# Fitting a minibinder to NusG

The surface this binder covers on NusG, a transcription termination/antitermination protein from Synechocystis sp., is a patch of aromatic and aliphatic side chains bordered by polar ones. The binder is a helical protein of 64 residues.

Target sequence: MSFTDDQSPVAEQNKKTPSEGHWFAVQVASGCEKRVKLNLEQRIHTLDVADRILQVEIPKTPIVKIRKDGARVQGEEKIFPGYVLIRMIMDDDAWQVVKNTPHVINFVGSEQKRHYGRGRGHVLPMPLSHGEVERIFRHVDEQEPVVKIDMEIGDHIMVLSGPFKDFEGDVIEVSPERSKLKALLSIFGRETPVELEFTQVEKQN

Starting binder: SLREREEREIDDLLRQLPFPGSAFLPGMAVEAAPDSPAVRQLALSYLRDAVREAREEEARRRRQ

Predicted structure:
């Protein structure tokens, strides 16, 4: 089972067999995941470490987006924004190549607490096994699709279903993890806070 | 134990997020591999930064 359906076709095609190495999580500058992936993939060949750095992936899961016109569109959501997964055989050369890639902050791992004089703050990268990574992606993919909606506090909405159908109001709270929002609905001339699901409302102009 | 402390910290950080959209997905990762120290560290690394950013954003709003 491959979870690496990313758009880096040359690197993906060249890595078709072994499950060598371990996966490591690497923190990158916010929004730079794709740039780091592309740059690192280039540096792997330029610096001749392709036998140690085997695969670079941005962990994503499919989602359903509900657009302003109500259409359901397939999309993707990053599982760990600001993080890239690298399948590699850890050694000093490979570590240096990753660490020196622009916008890479550090490997994820345990902080080295024991040091002689100086050296505090070094991170010992903690490997993720292939099975651990597969379980994460399987578990995420097996959950109900994450519905992401373009909804913010202050947006005006109309209720489409349920006991408050056809009432209008303003969003005062959004809970994306629960797929719910709270809105002040105008009910018989009174503003009433009501908890609603994203699928029950439509954003108004 | 270390695992128990880490799990409690993860739970505490999740409760502190006022808007934990993408943080929801890291919680699912911990559920999938709860015995993995590496998965817990990845979740902790992400959640600590997310909570810090949320607190900084709230502080900026209160100064206005």
């Amino acid at each position: 089972m491959s979870f690496t359906d990313d758009q880096s076709p040359v690197a993906e095609q060249n890595k078709k067999t072994p499950s060598e190495g371990h996966w490591f999580a690497v923190q990158v500058a916010s929004g730079c995941e794709k740039r780091v992936k592309l740059n690192l993939e280039q540096r792997i060949h330029t610096l001749d470490v392709a036998d140690r750095i085997l695969q670079v992936e941005i962990p994503k899961t499919p989602i359903v987006k509900i657009r302003k016109d109500g259409a359901r569109v397939q999309g993707e959501e990053k599982i760990f924004p600001g993080y890239v997964l690298i399948r590699m055989i850890m050694d000093d050369d490979a570590w240096q190549v990753v660490k020196n890639t622009p916008h890479v902050i550090n490997f994820v791992g345990s902080e080295q607490k024991r040091h002689y004089g100086r050296g505090r703050g070094h991170v010992l990268p903690m490997p993720l096994s292939h099975g651990e990574v597969e379980r994460i992606f399987r578990h995420v993919d097996e959950q109900e699709p994450v519905v992401k909606i373009d909804m913010e506090i202050g947006d005006h909405i109309m209720v489409l279903s349920g006991p408050f159908k056809d009432f209008e109001g303003d969003v005062i709270e959004v809970s994306p993890e629960r797929s719910k929002l709270k809105a002040l609905l105008s009910i018989f001339g009174r503003e009433t806070p009501v908890e609603l699901e994203f699928t029950q409302v439509e954003k108004q102009n | 134990s270390l695992r128990e402390r880490e799990e409690r910290e993860i739970d505490d950080l999740l409760r502190q997020l006022p808007f934990p959209g993408s943080a929801f997905l890291p919680g699912m990762a911990v559920e999938a591999a709860p015995d993995s120290p590496a998965v817990r560290q990845l979740a902790l690394s992400y959640l600590r930064d997310a909570v810090r950013e949320a607190r900084e954003e709230e502080a900026r709003r209160r100064r206005q």

The binder's third helix sets Leu42 among NusG Ala25, Phe80, Tyr83 and Val108. Its second helix lays Leu25 against NusG Thr61, Glu77 and Ile79, and Ser36, in the connecting loop, hydrogen-bonds to NusG Glu132.

All structures and outcomes here are computed, and none has been tested experimentally. Each design modifies the incumbent, the best design so far, and is compared with it.

## Design 1: Met28 to Pro, Ala32 to Arg, Ala38 to Ser, Leu42 to Tyr

Q: Would ordering this design be expected to give me a better binder?

A: No, a far worse one is predicted, and it cannot be placed reliably. Proline may disrupt the second helix, serine brings a hydroxyl to NusG Met126 and Leu128, and tyrosine may crowd the site around NusG Phe80. Their effects cannot be separated.

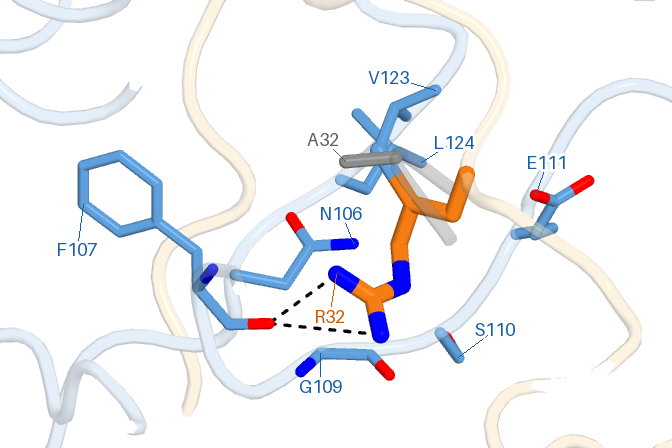
Ala32 to Arg near NusG Asn106 and Phe107, with the old binder overlaid on the new pose, the old side chain gray, the new orange and target residues blue. Dashes in these pictures mark polar contacts in a single prediction; a bond that most other predictions lack is treated as absent in the text.

## Design 2: Ser22 to Gln, Ala32 to Arg

Q: Do these substitutions compromise binding relative to the incumbent?

A: No, they bring a large predicted improvement, and both carry forward. In the second helix, Ala32 lay against NusG Ile136 and His139, whereas Arg32 meets NusG Arg135 with a backbone hydrogen bond. Binder Pro26 gains NusG Ile79, while binder Glu31 loses its bond to NusG His139. Position 22 has no steady contact before or after, but neither substitution can take sole credit.

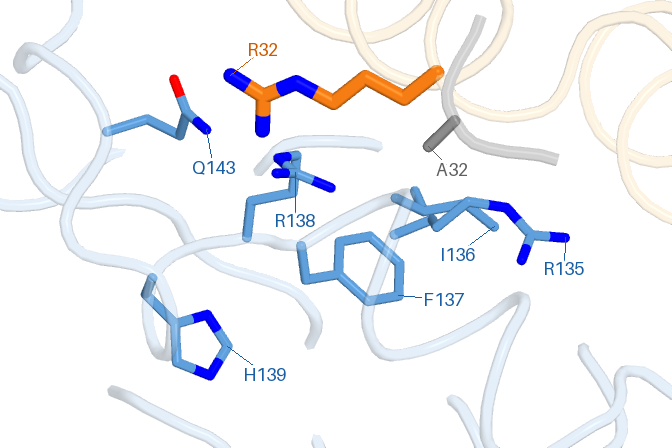
Ala32 to Arg beside NusG Arg135, Ile136 and His139.

## Design 3: Arg32 to Ala, Pro37 to Arg

Q: Does this pair improve binding, or is it a liability?

A: It is a severe predicted liability. It removes the arginine lying against NusG Arg135 and adds one in the third helix, where proline grazed NusG Met126. No dependable complex emerges to show why this hurts.

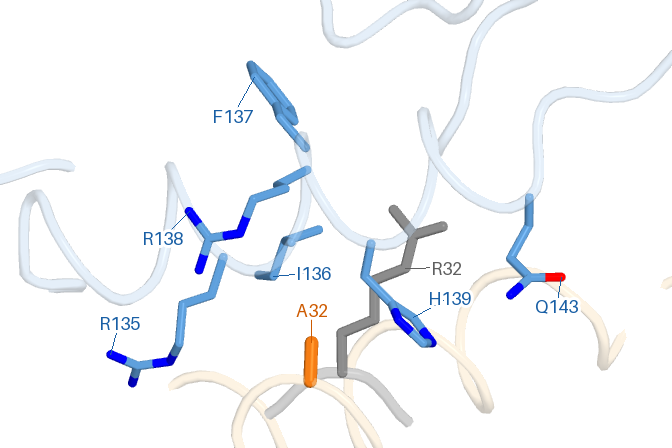
Arg32 to Ala with NusG Arg135, Ile136 and His139.

## Design 4: Pro37 to Lys, Gln41 to Glu

Q: Does this variant retain, exceed or fall short of the incumbent's binding?

A: It falls far short in the prediction, with its placement uncertain. Both third-helix positions bordered NusG Met126, whose nonpolar side chain may be a poor partner for this charged pair.

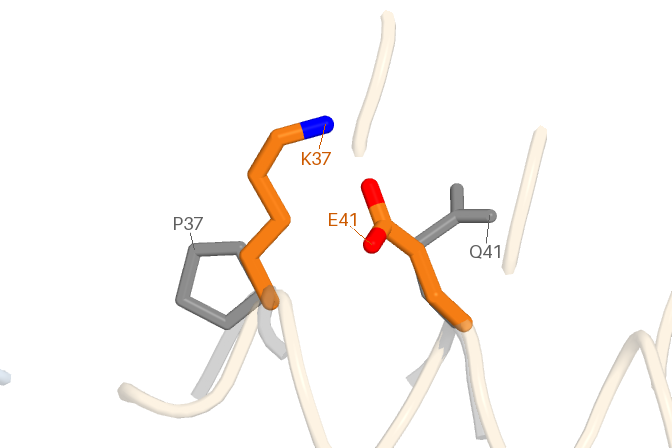
Pro37 to Lys and Gln41 to Glu, with the old binder overlaid on the new pose.

## Design 5: Phe24 to Lys, Leu25 to Ile, Met28 to Arg, Arg32 to Ala

Q: Would swapping the incumbent for this variant improve our hit?

A: No, the prediction is a probable setback. Along the second helix, Lys24 still touches NusG Val146, and Ile25 adds that residue to leucine's partners. Position 28 moves from NusG Val146 to Gln143 and the Glu144 backbone. Ala32 lacks the hydrogen bond to NusG Arg135, and binder Pro26 leaves NusG Ile79. These losses may outweigh the gains.

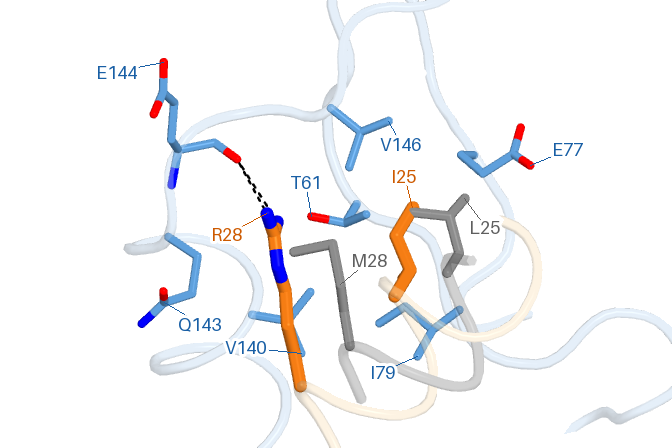
Leu25 to Ile and Met28 to Arg with NusG Thr61, Ile79, Gln143 and Glu144.

## Design 6: Ser36 to Thr, Pro37 to Ile, Ala38 to Phe, Val39 to Glu

Q: Would ordering these substitutions get me a better binder?

A: No, the predicted binder is much worse and has no settled position. Ala38 and Val39, early in the third helix, faced the nonpolar patch of NusG Met126, Leu128 and Ile136. Phenylalanine may be too bulky there, and glutamate could bury a charge near NusG Glu132, the partner of binder Ser36.

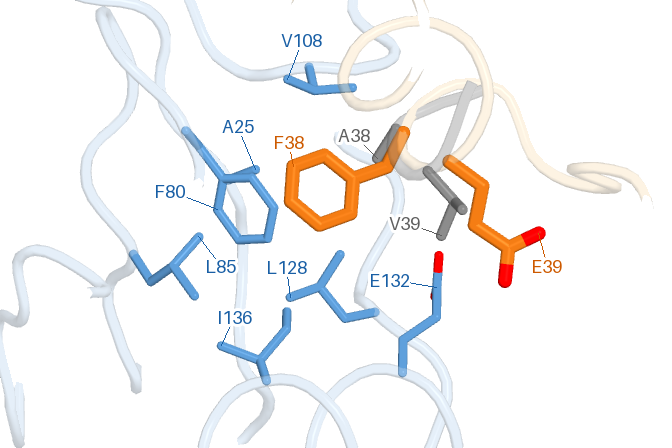
Ala38 to Phe and Val39 to Glu with NusG Leu128, Glu132 and Ile136.

## Design 7: Phe19 to Asp, Pro26 to Ile, Ala29 to Met, Arg61 to Ala

Q: Does this set compromise the incumbent's binding?

A: Yes, predicted binding suffers. Asp19, in a loop, gains a salt bridge to NusG Lys148, and position 61 stays clear of the target. Ile26 keeps NusG Phe80 but loses Ile79, while Met29 trades the former for the latter. Binder Leu25 loses NusG Thr61 and Ile79, suggesting that the larger side chains displace the second helix.

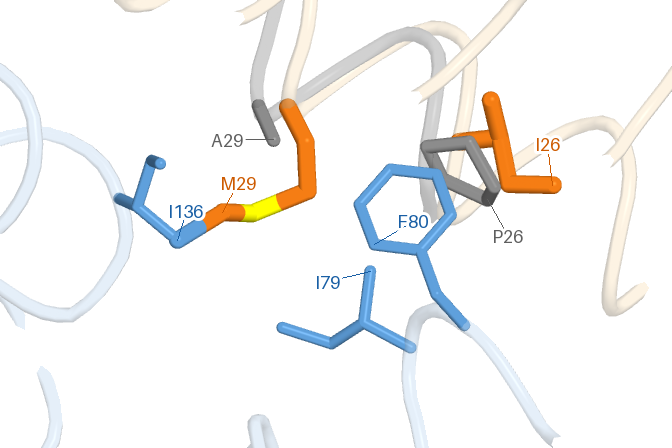
Ala29 to Met and Pro26 to Ile with NusG Ile79, Phe80 and Ile136.

## Design 8: Pro26 to Ile, Arg32 to Ile, Pro37 to Leu, Ala38 to Gln

Q: Is this combination an improvement or a liability?

A: It is a major predicted liability, with no trustworthy bound arrangement. Branched Ile32 may fit poorly beside NusG Arg135, and Gln38 puts a longer, polar group where alanine met NusG Met126 and Leu128. Replacing the prolines could also contribute.

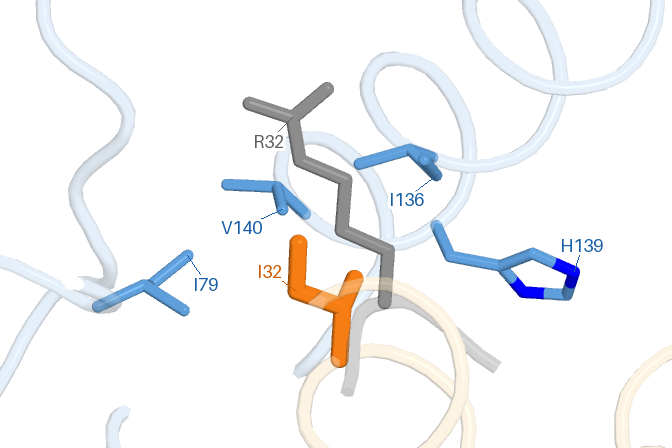
Arg32 to Ile near NusG Ile136 and His139, with the old binder overlaid on the new pose.

## Design 9: Pro20 to Tyr, Gln41 to Tyr

Q: Does this design match, exceed or fall short of the incumbent?

A: Its computed binding falls far short. Position 20, previously free, gains a backbone hydrogen bond to NusG Glu152. Tyr41 keeps NusG Met126 and adds Gly109 and Ser110. However, binder Ser45 no longer rests against NusG Tyr83 and Val108, so new peripheral contacts may come at the expense of central packing.

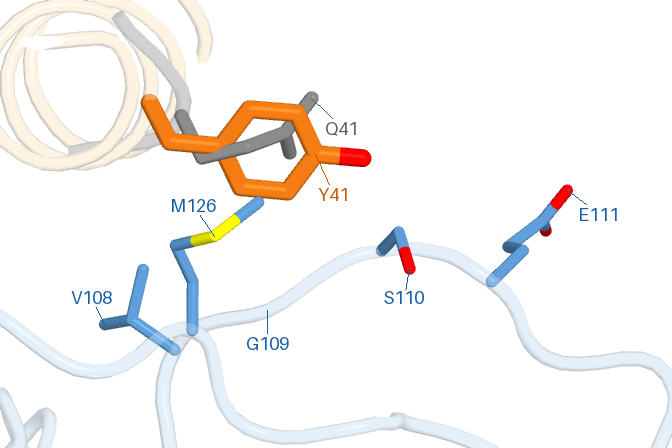
Gln41 to Tyr with NusG Gly109, Ser110 and Met126.

## Design 10: Phe19 to Asp, Leu25 to Ile, Leu42 to Phe, Ala43 to Val

Q: Would adopting this variant improve our hit against NusG?

A: No, it is a large predicted setback, and its contacts are uncertain. Leu42 filled the central hydrophobic site and Ala43 skimmed NusG Phe80. Enlarging both may overfill that space, although Ile25 could also be responsible.

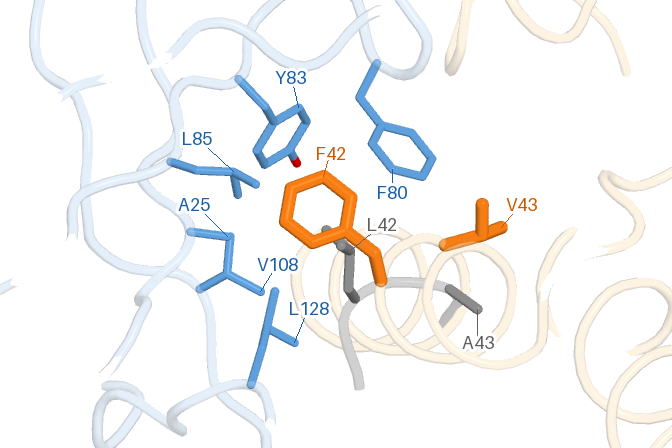
Leu42 to Phe and Ala43 to Val with NusG Ala25, Phe80, Tyr83 and Val108.

## Design 11: Phe19 to Asp, Met28 to Arg, Arg32 to Ala, Pro37 to Arg

Q: Would ordering this design give me a better binder than I have now?

A: Yes, a better one is predicted, and it becomes the incumbent. Arg28 exchanges methionine's contact with NusG Val146 for a hydrogen bond to His139. Arg37 lies along NusG Met126, plausibly using its aliphatic stem. Ala32 only brushes NusG Arg135, and Asp19 has no steady partner. Design 3 shares the substitutions at 32 and 37, so Asp19, Arg28 or both make the difference.

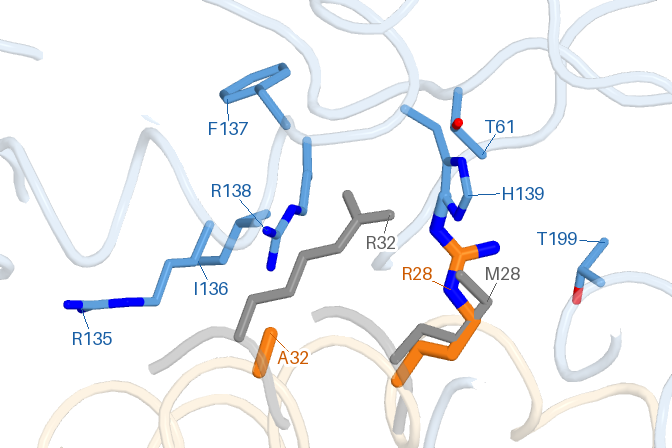
Arg32 to Ala and Met28 to Arg with NusG Thr61, Arg135 and His139.

## Design 12: Leu25 to Trp, Ser36 to Arg, Val39 to Phe, Asp49 to Gln

Q: Do these substitutions compromise binding?

A: Yes, badly, according to the prediction, which finds no clear docking position. All four enlarge interface side chains. The aromatics may clash near NusG Ile79 and Ile136, while replacing Ser36 and Asp49 risks their respective hydrogen bonds to NusG Glu132 and Gln27.

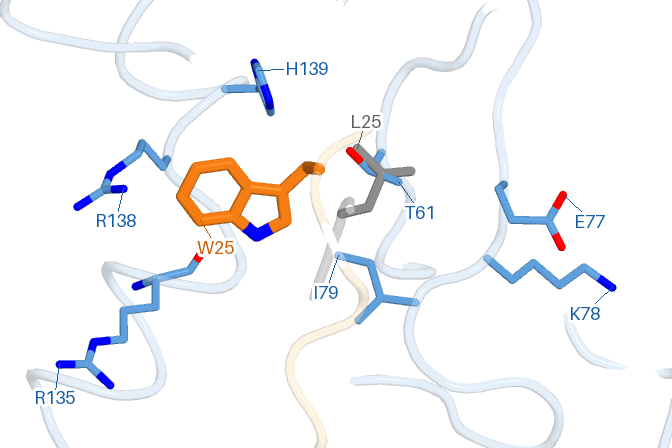
Leu25 to Trp with NusG Thr61, Glu77 and Ile79.

## Design 13: Leu25 to Ile

Q: Does Leu25 to Ile improve binding, or is it a liability?

A: It is a serious predicted liability. Isoleucine keeps NusG Ile79 but loses Thr61 and Glu77, and the binder shifts, reaching NusG Pro163, Phe164 and Asp166. The two side chains are equal in size, but isoleucine branches nearer the backbone, so shape seems to matter here.

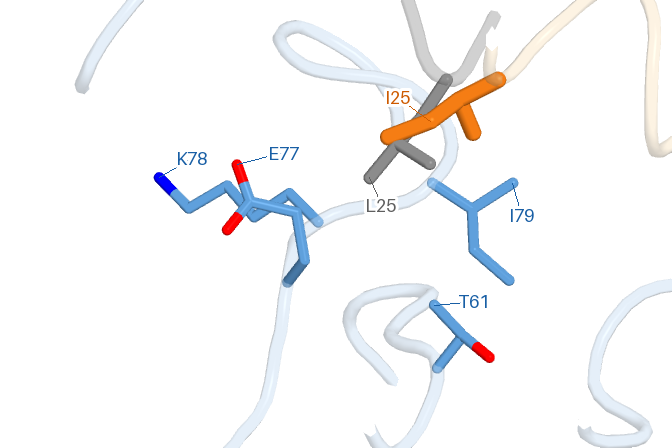
Leu25 to Ile with NusG Thr61, Glu77 and Ile79.

## Design 14: Leu25 to Ile, Asp49 to Asn

Q: Does this pair retain, exceed or fall short of the incumbent's binding?

A: Modelled binding falls far short. The binder shifts again, with Ile25 now against NusG Ile79, Phe80 and Pro81, and binder Pro26 loses its partners. In the third helix, neutral Asn49 only grazes NusG Gln27, which aspartate hydrogen-bonded. Since Ile25 is damaging alone, the cost of Asn49 is unclear.

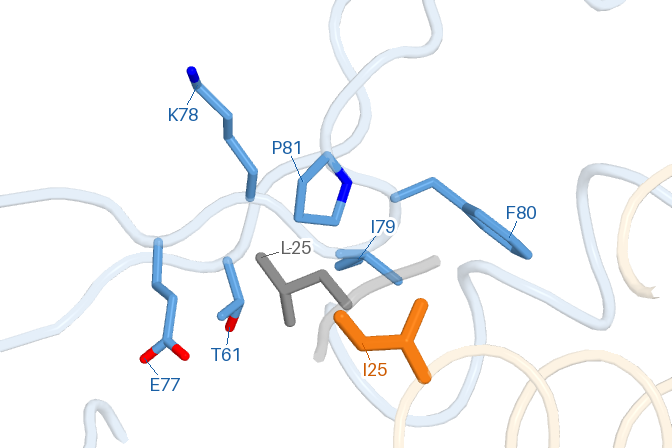
Leu25 to Ile with NusG Ile79, Phe80 and Pro81.

## Design 15: Ala32 to Gln

Q: Would swapping the incumbent for this variant improve our hit?

A: No, it is a major predicted setback. Alanine made only light contact with NusG Arg135, yet glutamine leaves no credible complex. Size alone is a doubtful explanation, since arginine fits here in design 2, albeit with different neighbours. The contacts do not explain this result.

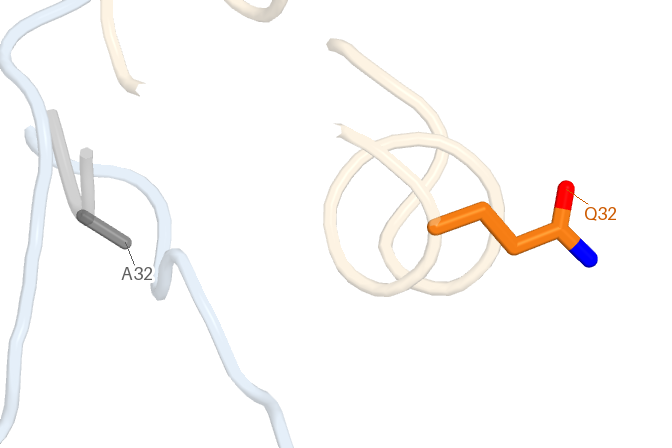
Ala32 to Gln, with the old binder overlaid on the new pose.

## Design 16: Phe24 to His

Q: Would ordering Phe24 to His give me a better binder?

A: No, a worse one is expected. Phenylalanine had no steady partner, whereas histidine touches NusG Val146, and binder Arg28 gains bonds to NusG Gln143 and Glu144. But the binder loses its Pro26 and Arg37 contacts with NusG Ile79 and Met126, along with Ser45's backbone bond to NusG Tyr83. Gains at the edge may again loosen the centre.

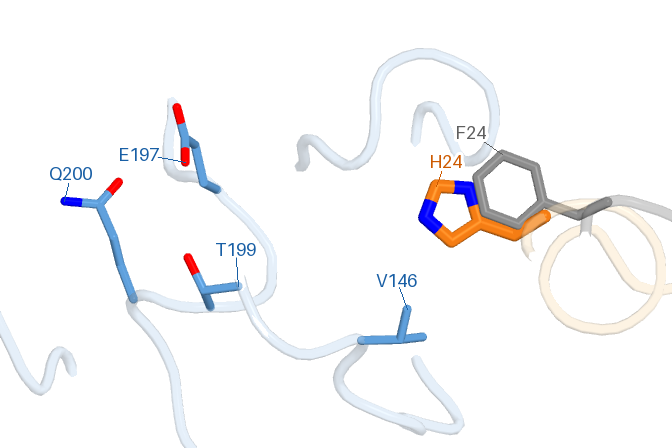
Phe24 to His with NusG Val146, Glu197 and Thr199.

## Design 17: Phe24 to Lys, Leu25 to Ile

Q: Does this pair compromise binding relative to the incumbent?

A: Yes, predicted binding drops sharply, and the placement is unreliable. Losing leucine's fit against NusG Thr61 and Glu77 could suffice, leaving the role of charged Lys24 unknown. The same pair keeps those contacts in design 5, so the surrounding sequence appears to matter.

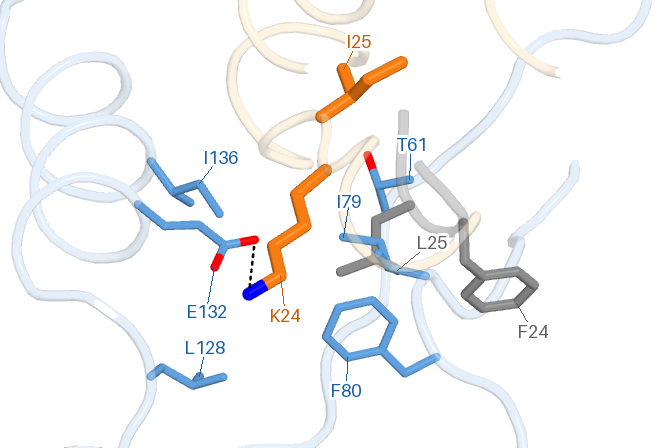
Phe24 to Lys and Leu25 to Ile near NusG Thr61, Ile79 and Phe80, with the old binder overlaid on the new pose.

## Design 18: Pro26 to Val

Q: Does Pro26 to Val improve binding, or is it a liability?

A: It improves predicted binding and is kept. Valine retains NusG Phe80 and gives up Ile79, while binder Gln22 now hydrogen-bonds to the backbone of NusG Lys78 and Ile79 and touches Pro81. Removing proline may let the second helix settle. Ile26 also removes it, but appears only alongside other substitutions, which may mask a benefit.

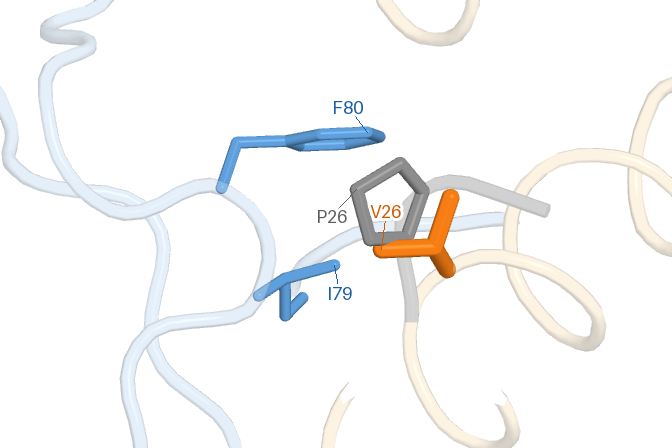
Pro26 to Val with NusG Ile79 and Phe80.

## What NusG wants from a binder

Design 18 is the best overall, with a confidently modelled interface and far better predicted binding than the start. It carries Phe19 to Asp, Ser22 to Gln, Pro26 to Val, Met28 to Arg and Pro37 to Arg.

Final binder: SLREREEREIDDLLRQLPDPGQAFLVGRAVEAAPDSRAVRQLALSYLRDAVREAREEEARRRRQ

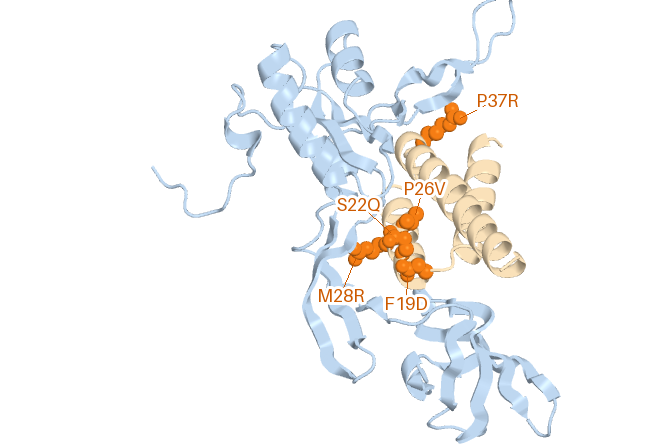
The final complex, with NusG pale blue, the binder pale orange and side chains that differ from the start as orange spheres.

The predictions favor a closely fitted hydrophobic centre. Binder Leu42 and Tyr46 cover NusG Phe80 and Tyr83, flanked by compact Val26, Ala29, Ala38 and Val39. Position 25 prefers leucine against NusG Thr61 and Glu77, and Arg37 and Gln41 lay long side chains against NusG Met126.

Around that centre, the favored design uses hydrogen bonds, from binder to target: Gln22 to the Lys78 and Ile79 backbone, Arg28 now to Thr61, the Ala32 backbone to Arg135, Ser36 to Glu132, Ser45 to Tyr83 and Asp49 to Gln27.

Single substitutions argue against Ile25, Gln32 and His24 in the binder. Combined ones suggest, less firmly, avoiding extra bulk at 29, 38, 39 and 42, and charge at 39. Added contacts at the rim are not favored when central ones are lost in exchange.